# Varying an antibody Fv against a TfoX N-terminal domain-containing protein

The target was a TfoX N-terminal domain-containing protein from Bacteroidota.

Target sequence: MAYDEDLEKRLDAALNVFQKSISNYLSKKKMFGGLAIMYKGKMTVGIVKNDLMVRVVEGKMKDILKMDSVRPMDFTNRPLKEFIYVSSDGFKTEEELQNWIELGIEHAQNKLKQ

Starting Fv, numbered sequentially along each chain: VH: QVQLQESGPGLVKPSETLSLTCTVSGFSMTDYWLHWVRQAPGKGLEWLGVIQRDLSTTYNTPFTSRLTISVDTSKNQFSLKLSSVTAADTAVYYCARGHYGVMSHWGQGTLVTVSS VL: EIVLTQSPDFQSVTPKEKVTITCRASQSVGNYLHWYQQKPDQSPKLLIKHAEYQASGIPSRFSGSGSGTDFTLTINSLEAEDAATYYCQQSYSSILTFGQGTKLEIK

This is the structural model for those sequences.
């Protein structure tokens, strides 16, 4: 099993609280050896094993990476400047999980304006 | 407040088993990797091993036959046992927690002397 | 085993100077290189994680750089309280290792 199915259930519930102007464009896709949530075709957040994967606008990365629960993604021996992993203590509450999803959606929205 | 505190006997006879306990508070052990690190007097840091969130263990190569790390979640404790000790095992022993191999929080350390 | 070699082993420094400490890995560790400070008779304290990111609560004068095999810890404008031994540590391997340490003293 490539990812935490209980975390997937939490993610599904968190996605249901978004307004229909956002939720109508959310979809799931298997990728990165796990699960990803797409907003209008752009990756936002995902699950890899027991960790949350989040795409974050570059300007926010430095401060976010100071958090104990956050580490940068190094998928191909190159740092991926807009990707992080978050460990479970960083999304213990549903409010915390929601905040990560909002950061991922922000990134997707930013990419779509380009 | 996150705390880790090492405890155990300060003196162990050669060939016996060194047994230490790390008591934790302010966090759930199931969210972190839990490490043991030691430092011989006047020397550098030596990583001994880790117990991961899924209770799997990885031990540094010289210790694979002598080291056991275990967790007792009901007591908020994790433990180190090092068998067949010699004077070379005299050190300050630290417990630490972190995400994967980043040791963000450490105990204060406890000196263990191996002497006849 | 991944060996981390620090340079220098020892440095005597004057306050307000810039201090640079290097760590060289025997093989690439990507950005899985971390820095710790250990003051006399104290536990190690995490300074920098993943080559360049300060841990929470660490003064801005501490910075890290590098990737792969060559890494640098920089202290801009050294303060007297920075007298300590500094260690690099890699987490690329399942077997973690520390550098031998770099001791900084105040002149």
């Amino acid at each position: 099993m490539a990812y935490d199915e209980d975390l997937e259930k939490r993610l599904d519930a968190a996605l249901n609280v978004f307004q229909k102007s956002i939720s109508n464009y959310l979809s799931k896709k298997k990728m990165f050896g796990g699960l990803a949530i797409m907003y209008k075709g752009k990756m936002t957040v995902g699950i890899v094993k027991n960790d949350l994967m989040v795409r974050v606008v570059e300007g926010k990365m430095k401060d976010i990476l100071k958090m104990d629960s956050v580490r940068p993604m190094d998928f191909t021996n190159r740092p991926l400047k807009e990707f992080i992993y978050v460990s479970s203590d960083g999304f213990k509450t549903e409010e915390e999980l929601q905040n990560w999803i909002e950061l991922g959606i922000e990134h997707a929205q930013n990419k779509l304006k380009q | 407040q996150v705390q880790l505190q090492e405890s155990g006997p300060g003196l162990v006879k050669p060939s016996e088993t060194l047994s230490l306990t790390c008591t934790v508070s302010g966090f759930s052990m199931t969210d972190y990797w839990l490490h043991w690190v030691r430092q011989a007097p006047g020397k550098g840091l030596e990583w001994l091993g880790v117990i991961q969130r899924d209770l799997s263990t990885t031990y540094n190569t010289p210790f694979t036959s002598r080291l056991t790390i275990s967790v007792d979640t009901s007591k908020n404790q994790f433990s180190l046992k090092l068998s067949s000790v010699t004077a070379a095992d005299t050190a300050v022993y630290y417990c630490a927690r972190g995400h994967y191999g980043v040791m963000s929080h450490w105990g204060q350390g406890t000196l263990v002397t191996v002497s006849s | 085993e991944i060996v981390l070699t620090q340079s220098p082993d020892f440095q005597s420094v004057t306050p307000k100077e810039k201090v640079t400490i290097t760590c060289r890995a025997s093989q690439s560790v990507g950005n899985y290189l971390h820095w710790y400070q250990q003051k006399p008779d104290q536990s190690p304290k995490l300074l920098i994680k993943h080559a360049e990111y300060q841990a929470s609560g660490i003064p801005s004068r501490f910075s890290g750089s590098g990737s792969g095999t060559d890494f640098t810890l920089t202290i801009n404008s050294l303060e007297a309280e920075d007298a300590a031994t500094y260690y690099c540590q890699q987490s690329y391997s399942s077997i973690l290792t520390f550098g031998q340490g770099t001791k900084l003293e105040i002149k």

All structures and outcomes here were computed from models of the binding interface, not measured.

## The heavy-chain loops and their light-chain neighbours

Round 1 combined VH Asp31→Ser with VL Gly30→Tyr, Tyr32→Gly and Gln54→Ser. VH Asp31 had hydrogen-bonded to target Ser88 and formed a salt bridge with target Lys92. VL Tyr32 had rested against target Asp74, while VL Gly30 and Gln54 grazed target Asp74 and Lys66, respectively. Binding was expected to be weaker than for the starting design, which remained the incumbent. The variant could not be placed reliably, though the missing charge pair may have contributed.

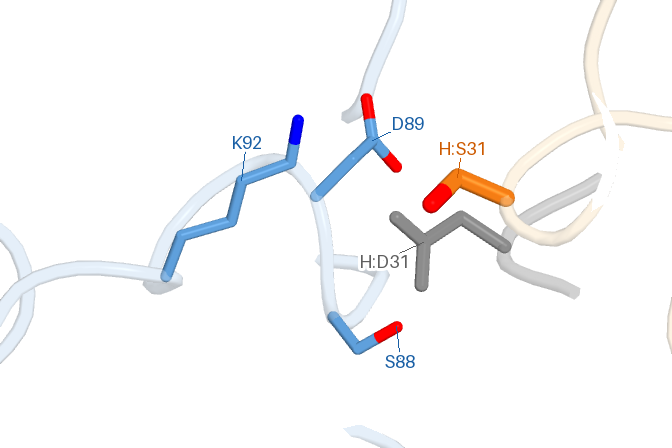
VH Asp31→Ser beside target Ser88, Asp89 and Lys92, with the old side chain gray, the new one orange and target residues blue. Only one of the repeated predictions is pictured each time, with dashes for its possible hydrogen bonds; only those that persist from model to model count as bonds in the text.

Round 2 tried VH Arg53→His, His99→Leu and Ser104→Lys with VL Ser56→Trp. VH Arg53 had paired with target Asp51, and VL Ser56 had brushed target Lys66. VH His99 had hydrogen-bonded to target Ser87 and Asp89, and VH Ser104 to target Asp68. With these changes made, the Fv was predicted to bind far worse. No dependable pose emerged. Leucine cannot make histidine's side-chain hydrogen bonds, one of several possible causes.

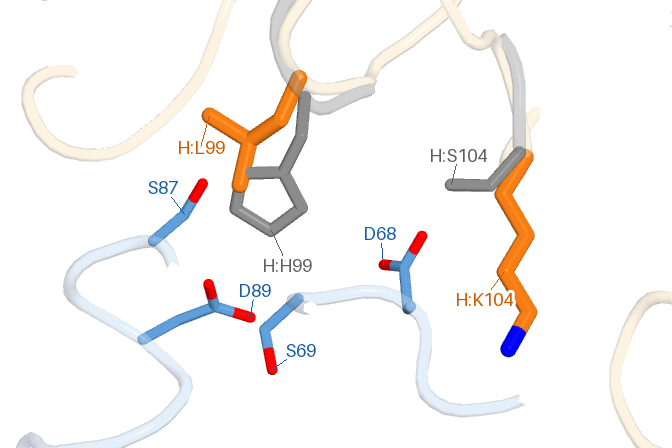
VH His99→Leu and Ser104→Lys, laid onto the incumbent's pose, near target Asp68, Ser87 and Asp89.

Round 3 made VH Asp31→Leu and Arg97→Phe with VL Tyr32→Glu and Lys49→Glu. Besides the contacts described in round 1, this involved VH Arg97's salt bridge to target Asp68 and VL Lys49's hydrogen bonds to the target backbone. Introducing the set sharply lowered predicted binding. The new contacts were uncertain, but phenylalanine cannot form a salt bridge, and glutamate is a poor partner for backbone carbonyls.

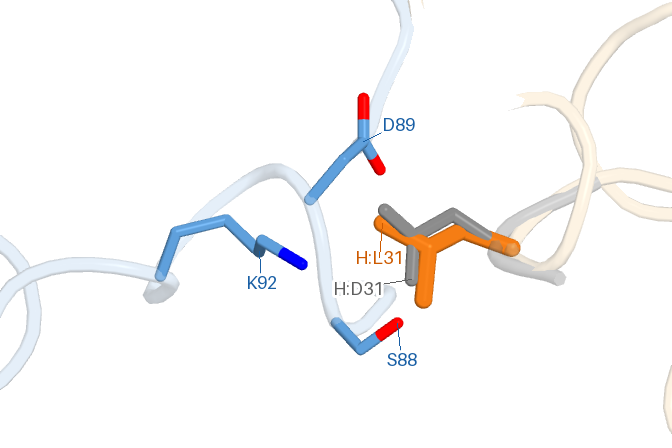
VH Asp31→Leu, laid onto the incumbent's pose, near target Ser88, Asp89 and Lys92.

Round 4 joined VH Asp31→Gly and His99→Tyr to VL His50→Trp and Tyr53→Val. The VH pair had bonded to the target's Ser87–Asp89 stretch. Both VL rings had lain against target Pro72, with VL Tyr53 also reaching target Leu65. The modelled consequence was that binding worsened. The pose was unresolved, although resizing both residues around the proline may have spoiled their fit.

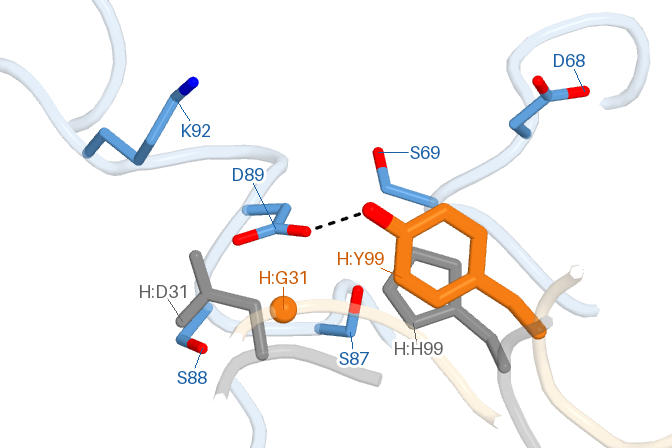
VH His99→Tyr and Asp31→Gly with target Asp68, Ser87, Ser88, Asp89 and Lys92.

Round 5 comprised VH Ser104→Gly and His105→Tyr with VL Gly30→Ser and Ser56→Thr. VH Ser104 had hydrogen-bonded to target Asp68; the others had only skimmed target Asp68, Asp74 and Lys66, respectively. This variant was expected to bind much more weakly than the incumbent. It had no trustworthy pose. Losing the hydroxyl or crowding target Asp68 were plausible causes, but neither was isolated.

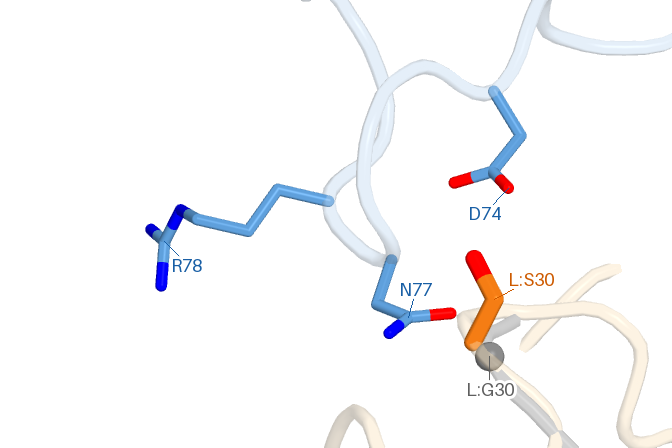
VL Gly30→Ser near target Asp74, Asn77 and Arg78.

## CDR-L1 and CDR-H1

Round 6 tested only VL Asn31→Gly, at a residue in faint contact with target Pro72 and Asp74. With glycine there, the Fv was predicted to bind worse. No reliable contacts were available to explain why.

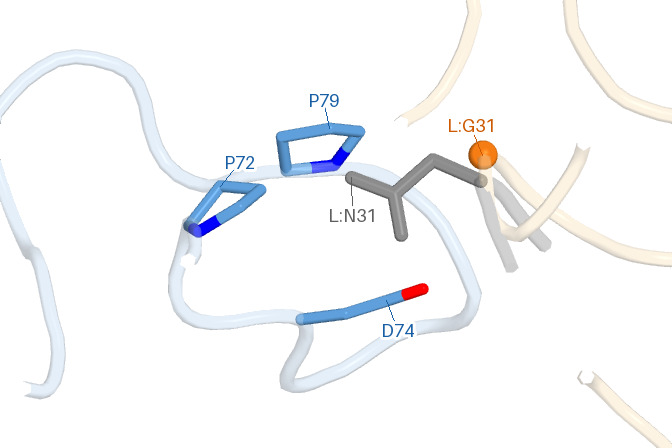
VL Asn31→Gly near target Pro72, Asp74 and Pro79.

Round 7 repeated VL Asn31→Gly alongside VL Tyr92→Phe, VH Tyr32→His and VH Gln52→Lys. VH Tyr32 had leaned on target Asp89 and hydrogen-bonded to it, whereas VH Gln52 and VL Tyr92 had no consistent target partner. Introducing these changes raised predicted binding, and all four passed into a new incumbent.

VH His32 kept the packing against target Asp89, the VL Gly31 backbone hydrogen-bonded to target Asp74, and VH Lys52 and VL Phe92 still lacked steady contacts. VH His99 gained a bond to the backbone of target Asp68 and stopped packing against target Ser87. Since the glycine alone had fared worse, the gain presumably needed at least one of its companions.

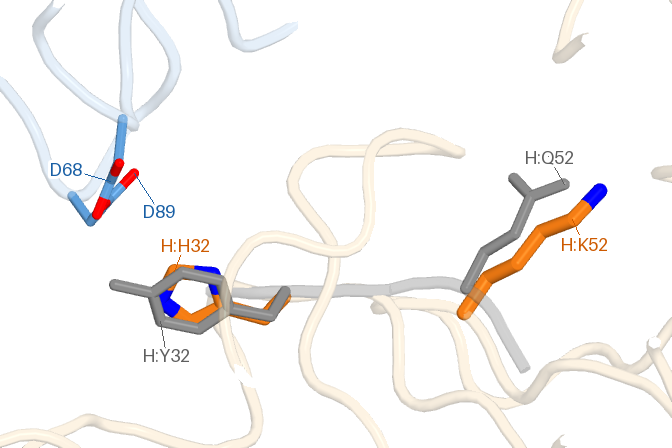
VH Tyr32→His and Gln52→Lys with target Asp68 and Asp89.

## The light chain around target Lys66

Round 8 made VL Lys49→Tyr. This framework lysine had hydrogen-bonded to the backbone of target Leu65, Met67 and Val70 while lying against target Lys66. The predicted consequence was that binding worsened greatly. The variant could not be positioned with confidence. A lysine ammonium group can donate to several carbonyls at once, which a single tyrosine hydroxyl probably could not reproduce, nor the glutamate of round 3.

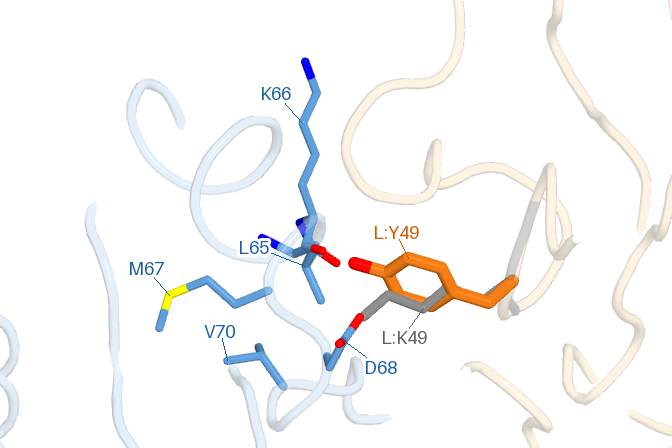
VL Lys49→Tyr, laid onto the incumbent's pose, near target Leu65, Lys66, Met67 and Val70.

Round 9 tried VL Ala55→Gln, where the alanine had only just reached target Lys66. For this variant, expected binding was far weaker than the incumbent's. Its placement was uncertain, but there may have been too little room for a longer side chain. A residue with little contact is not necessarily free to vary.

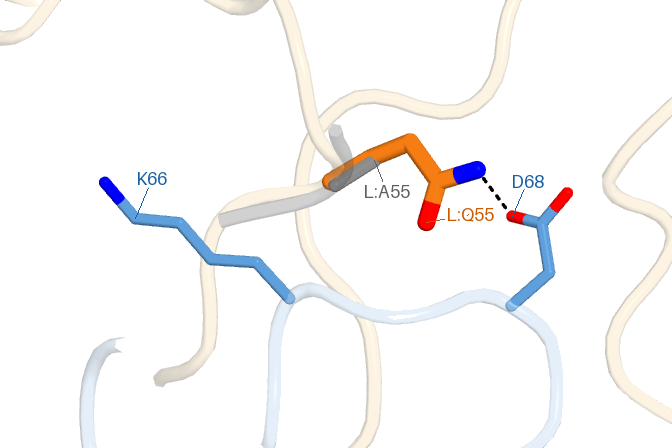
VL Ala55→Gln near target Lys66 and Asp68.

## Opposite target Asp74 and Asp51

Round 10 made VL Tyr32→Lys. In the incumbent, this tyrosine had merely brushed target Asp74. With the change made, the Fv was predicted to bind far better, and it became the incumbent.

VL Lys32 held no persistent target contact. VH His99 regained its packing against target Ser87, but lost its backbone bond to target Asp68 and its packing against target Ser69 and Asp89. These shifts did not explain so large a gain. Longer-range attraction to target Asp74 was a possibility, although no salt bridge appeared.

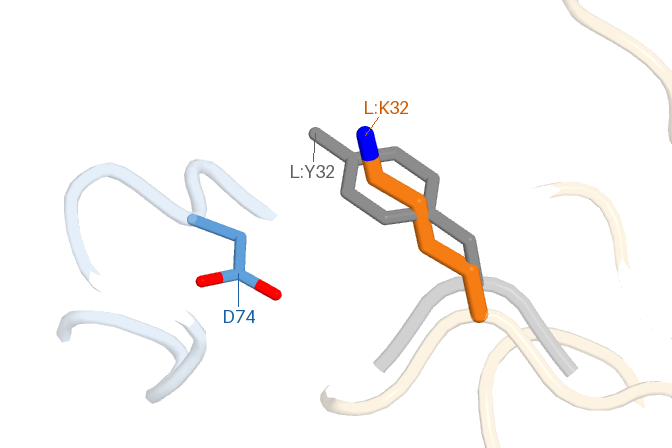
VL Tyr32→Lys near target Asp74.

Round 11 reversed a charge with VH Arg53→Glu, where the arginine had formed a salt bridge with target Asp51. Introducing it left predicted binding about the same, and the incumbent kept its arginine. The glutamate found no stable partner, suggesting that the bridge had contributed little. Charge pairs often barely repay the cost of shedding water.

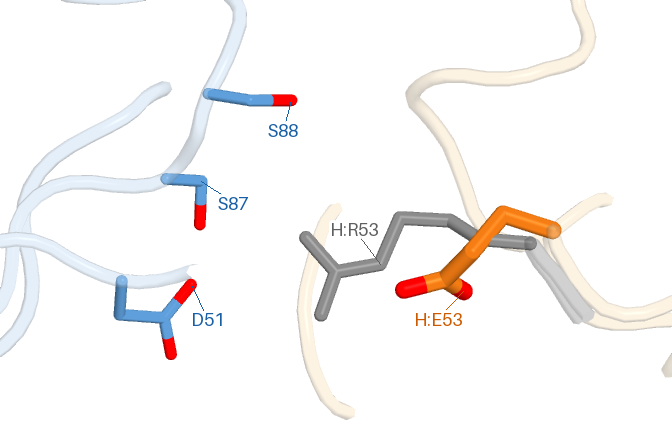
VH Arg53→Glu with target Asp51, Ser87 and Ser88.

## CDR-L2 and the heavy-chain polar contacts

Round 12 tested VL His50→Lys, replacing a ring that had sat against target Arg71 and Pro72. The computed consequence was a steep fall in binding. No clear pose was obtained. Lysine probably gave up a flat packing surface while bringing positive charge close to the target's arginine.

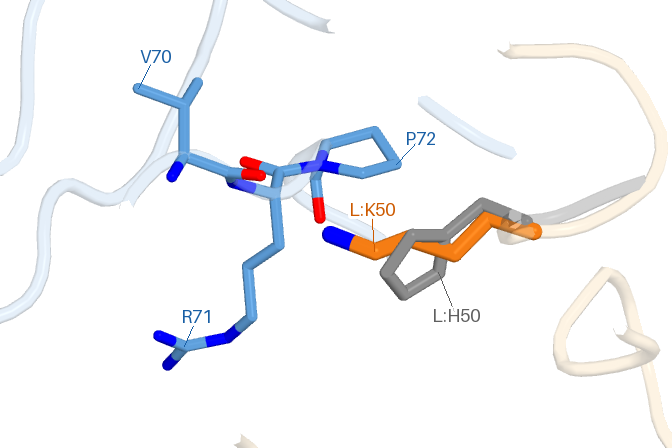
VL His50→Lys, laid onto the incumbent's pose, near target Val70, Arg71 and Pro72.

Round 13 combined VH Asp31→Ile and Ser104→Tyr with VL Tyr53→Ala and Ser56→Asp. VH Asp31 had engaged target Ser88, Asp89 and Lys92, and VH Ser104 had bonded to target Asp68. VL Tyr53 had covered target Leu65 and Pro72, while VL Ser56 grazed target Lys66. Binding was expected to be much weaker than the incumbent's. The geometry was unreliable, and lost polar bonds, lost packing or added bulk could each have mattered.

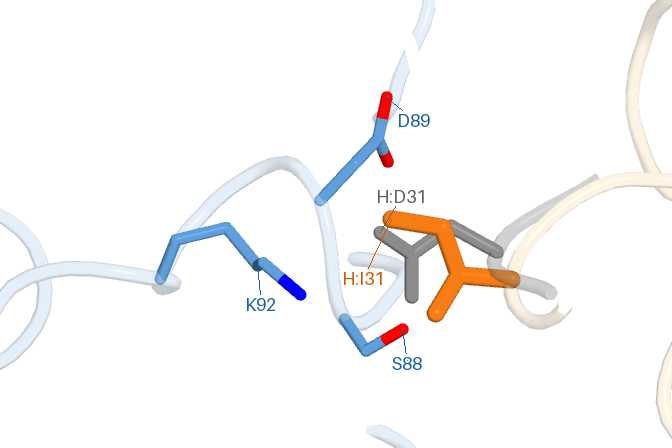
VH Asp31→Ile, laid onto the incumbent's pose, near target Ser88, Asp89 and Lys92.

Round 14 brought together VH Asp31→Ser, Arg53→Asp and His99→Tyr with VL Gly30→Tyr. VH Asp31 and Arg53 had paired with target Lys92 and Asp51, respectively. VH His99 had contacted target Asp68, Ser87 and Asp89, and VL Gly30 had skimmed target Asn77. With these changes made, the Fv was predicted to bind worse.

VH Ser31 and Tyr99 hydrogen-bonded to target Asp89, VL Tyr30 settled against target Thr76 and Asn77, and VL Glu52 paired with target Lys81. However, both old salt bridges disappeared, along with VH Ser104's bond to target Asp68 and packing by VH His32 and VL Lys49. The losses apparently outweighed the new contacts.

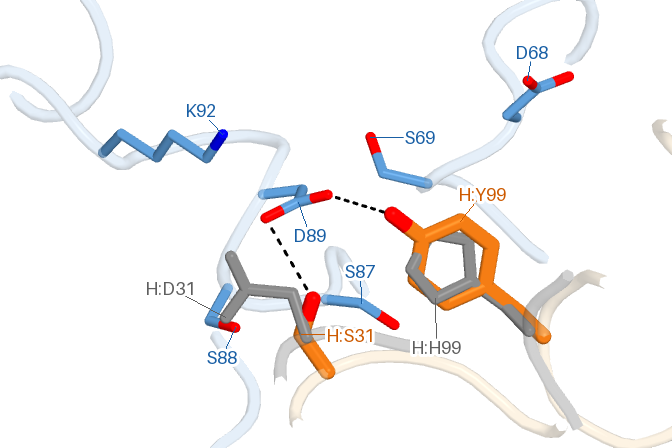
VH His99→Tyr and Asp31→Ser with target Asp68, Ser69, Ser87, Asp89 and Lys92.

Round 15 made VL Gln54→Tyr, where the glutamine had lightly touched target Leu65 and Lys66. Introducing tyrosine lowered predicted binding. Its ring packed against target Lys66 while VL Lys49 ceased to, so it may have displaced a more useful contact.

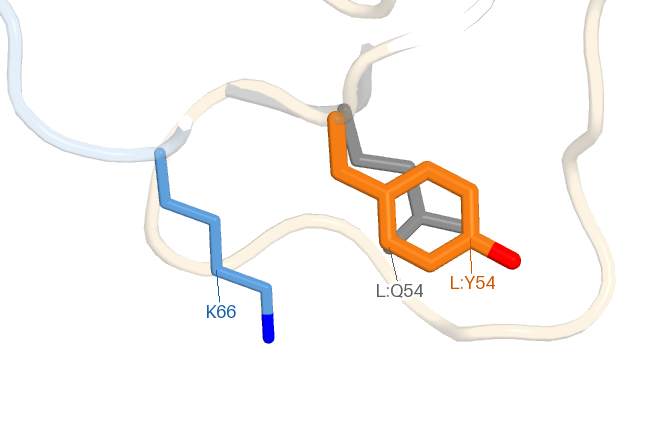
VL Gln54→Tyr beside target Lys66.

## The interface as a whole

The best design was the incumbent from round 10, predicted to bind far better than the start, with a moderately confident interface. It carried VH Tyr32→His and Gln52→Lys, plus VL Asn31→Gly, Tyr32→Lys and Tyr92→Phe.

Final Fv: VH: QVQLQESGPGLVKPSETLSLTCTVSGFSMTDHWLHWVRQAPGKGLEWLGVIKRDLSTTYNTPFTSRLTISVDTSKNQFSLKLSSVTAADTAVYYCARGHYGVMSHWGQGTLVTVSS VL: EIVLTQSPDFQSVTPKEKVTITCRASQSVGGKLHWYQQKPDQSPKLLIKHAEYQASGIPSRFSGSGSGTDFTLTINSLEAEDAATYYCQQSFSSILTFGQGTKLEIK

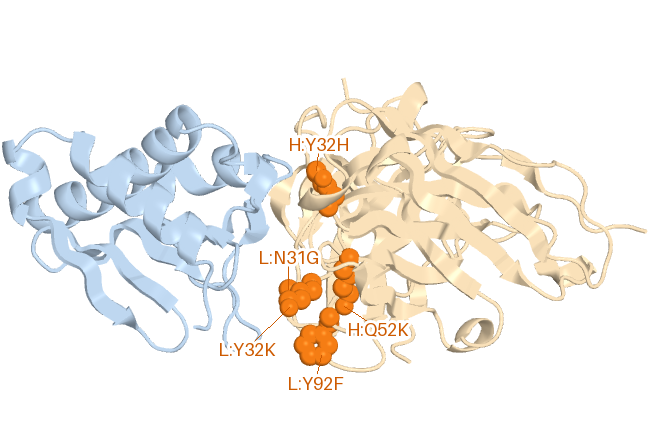
The final complex, with the target pale blue, the binder pale orange and side chains that differ from the start as orange spheres.

On the heavy chain, the predictions favored polar partners: VH Arg97 and a small hydroxyl at VH Ser104 for target Asp68, VH His32 and His99 around target Asp89, and acidic VH Asp31 for target Ser88 and Lys92. That evidence came only from grouped changes. VH Tyr100 contacted target Asp51 and Arg71 but was never varied, while VH Arg53 tolerated charge reversal.

Single changes made the light-chain preferences clearer. The predictions favored VL Lys49 as a donor to the target backbone, the VL His50 ring against target Pro72, a small residue at VL 55, and lysine over tyrosine at VL 32. Less directly, they supported keeping aromatic VL Tyr53 against target Leu65 and Pro72. They disfavored tyrosine at VL 49 or 54, lysine at VL 50, and stripping several polar contacts at once.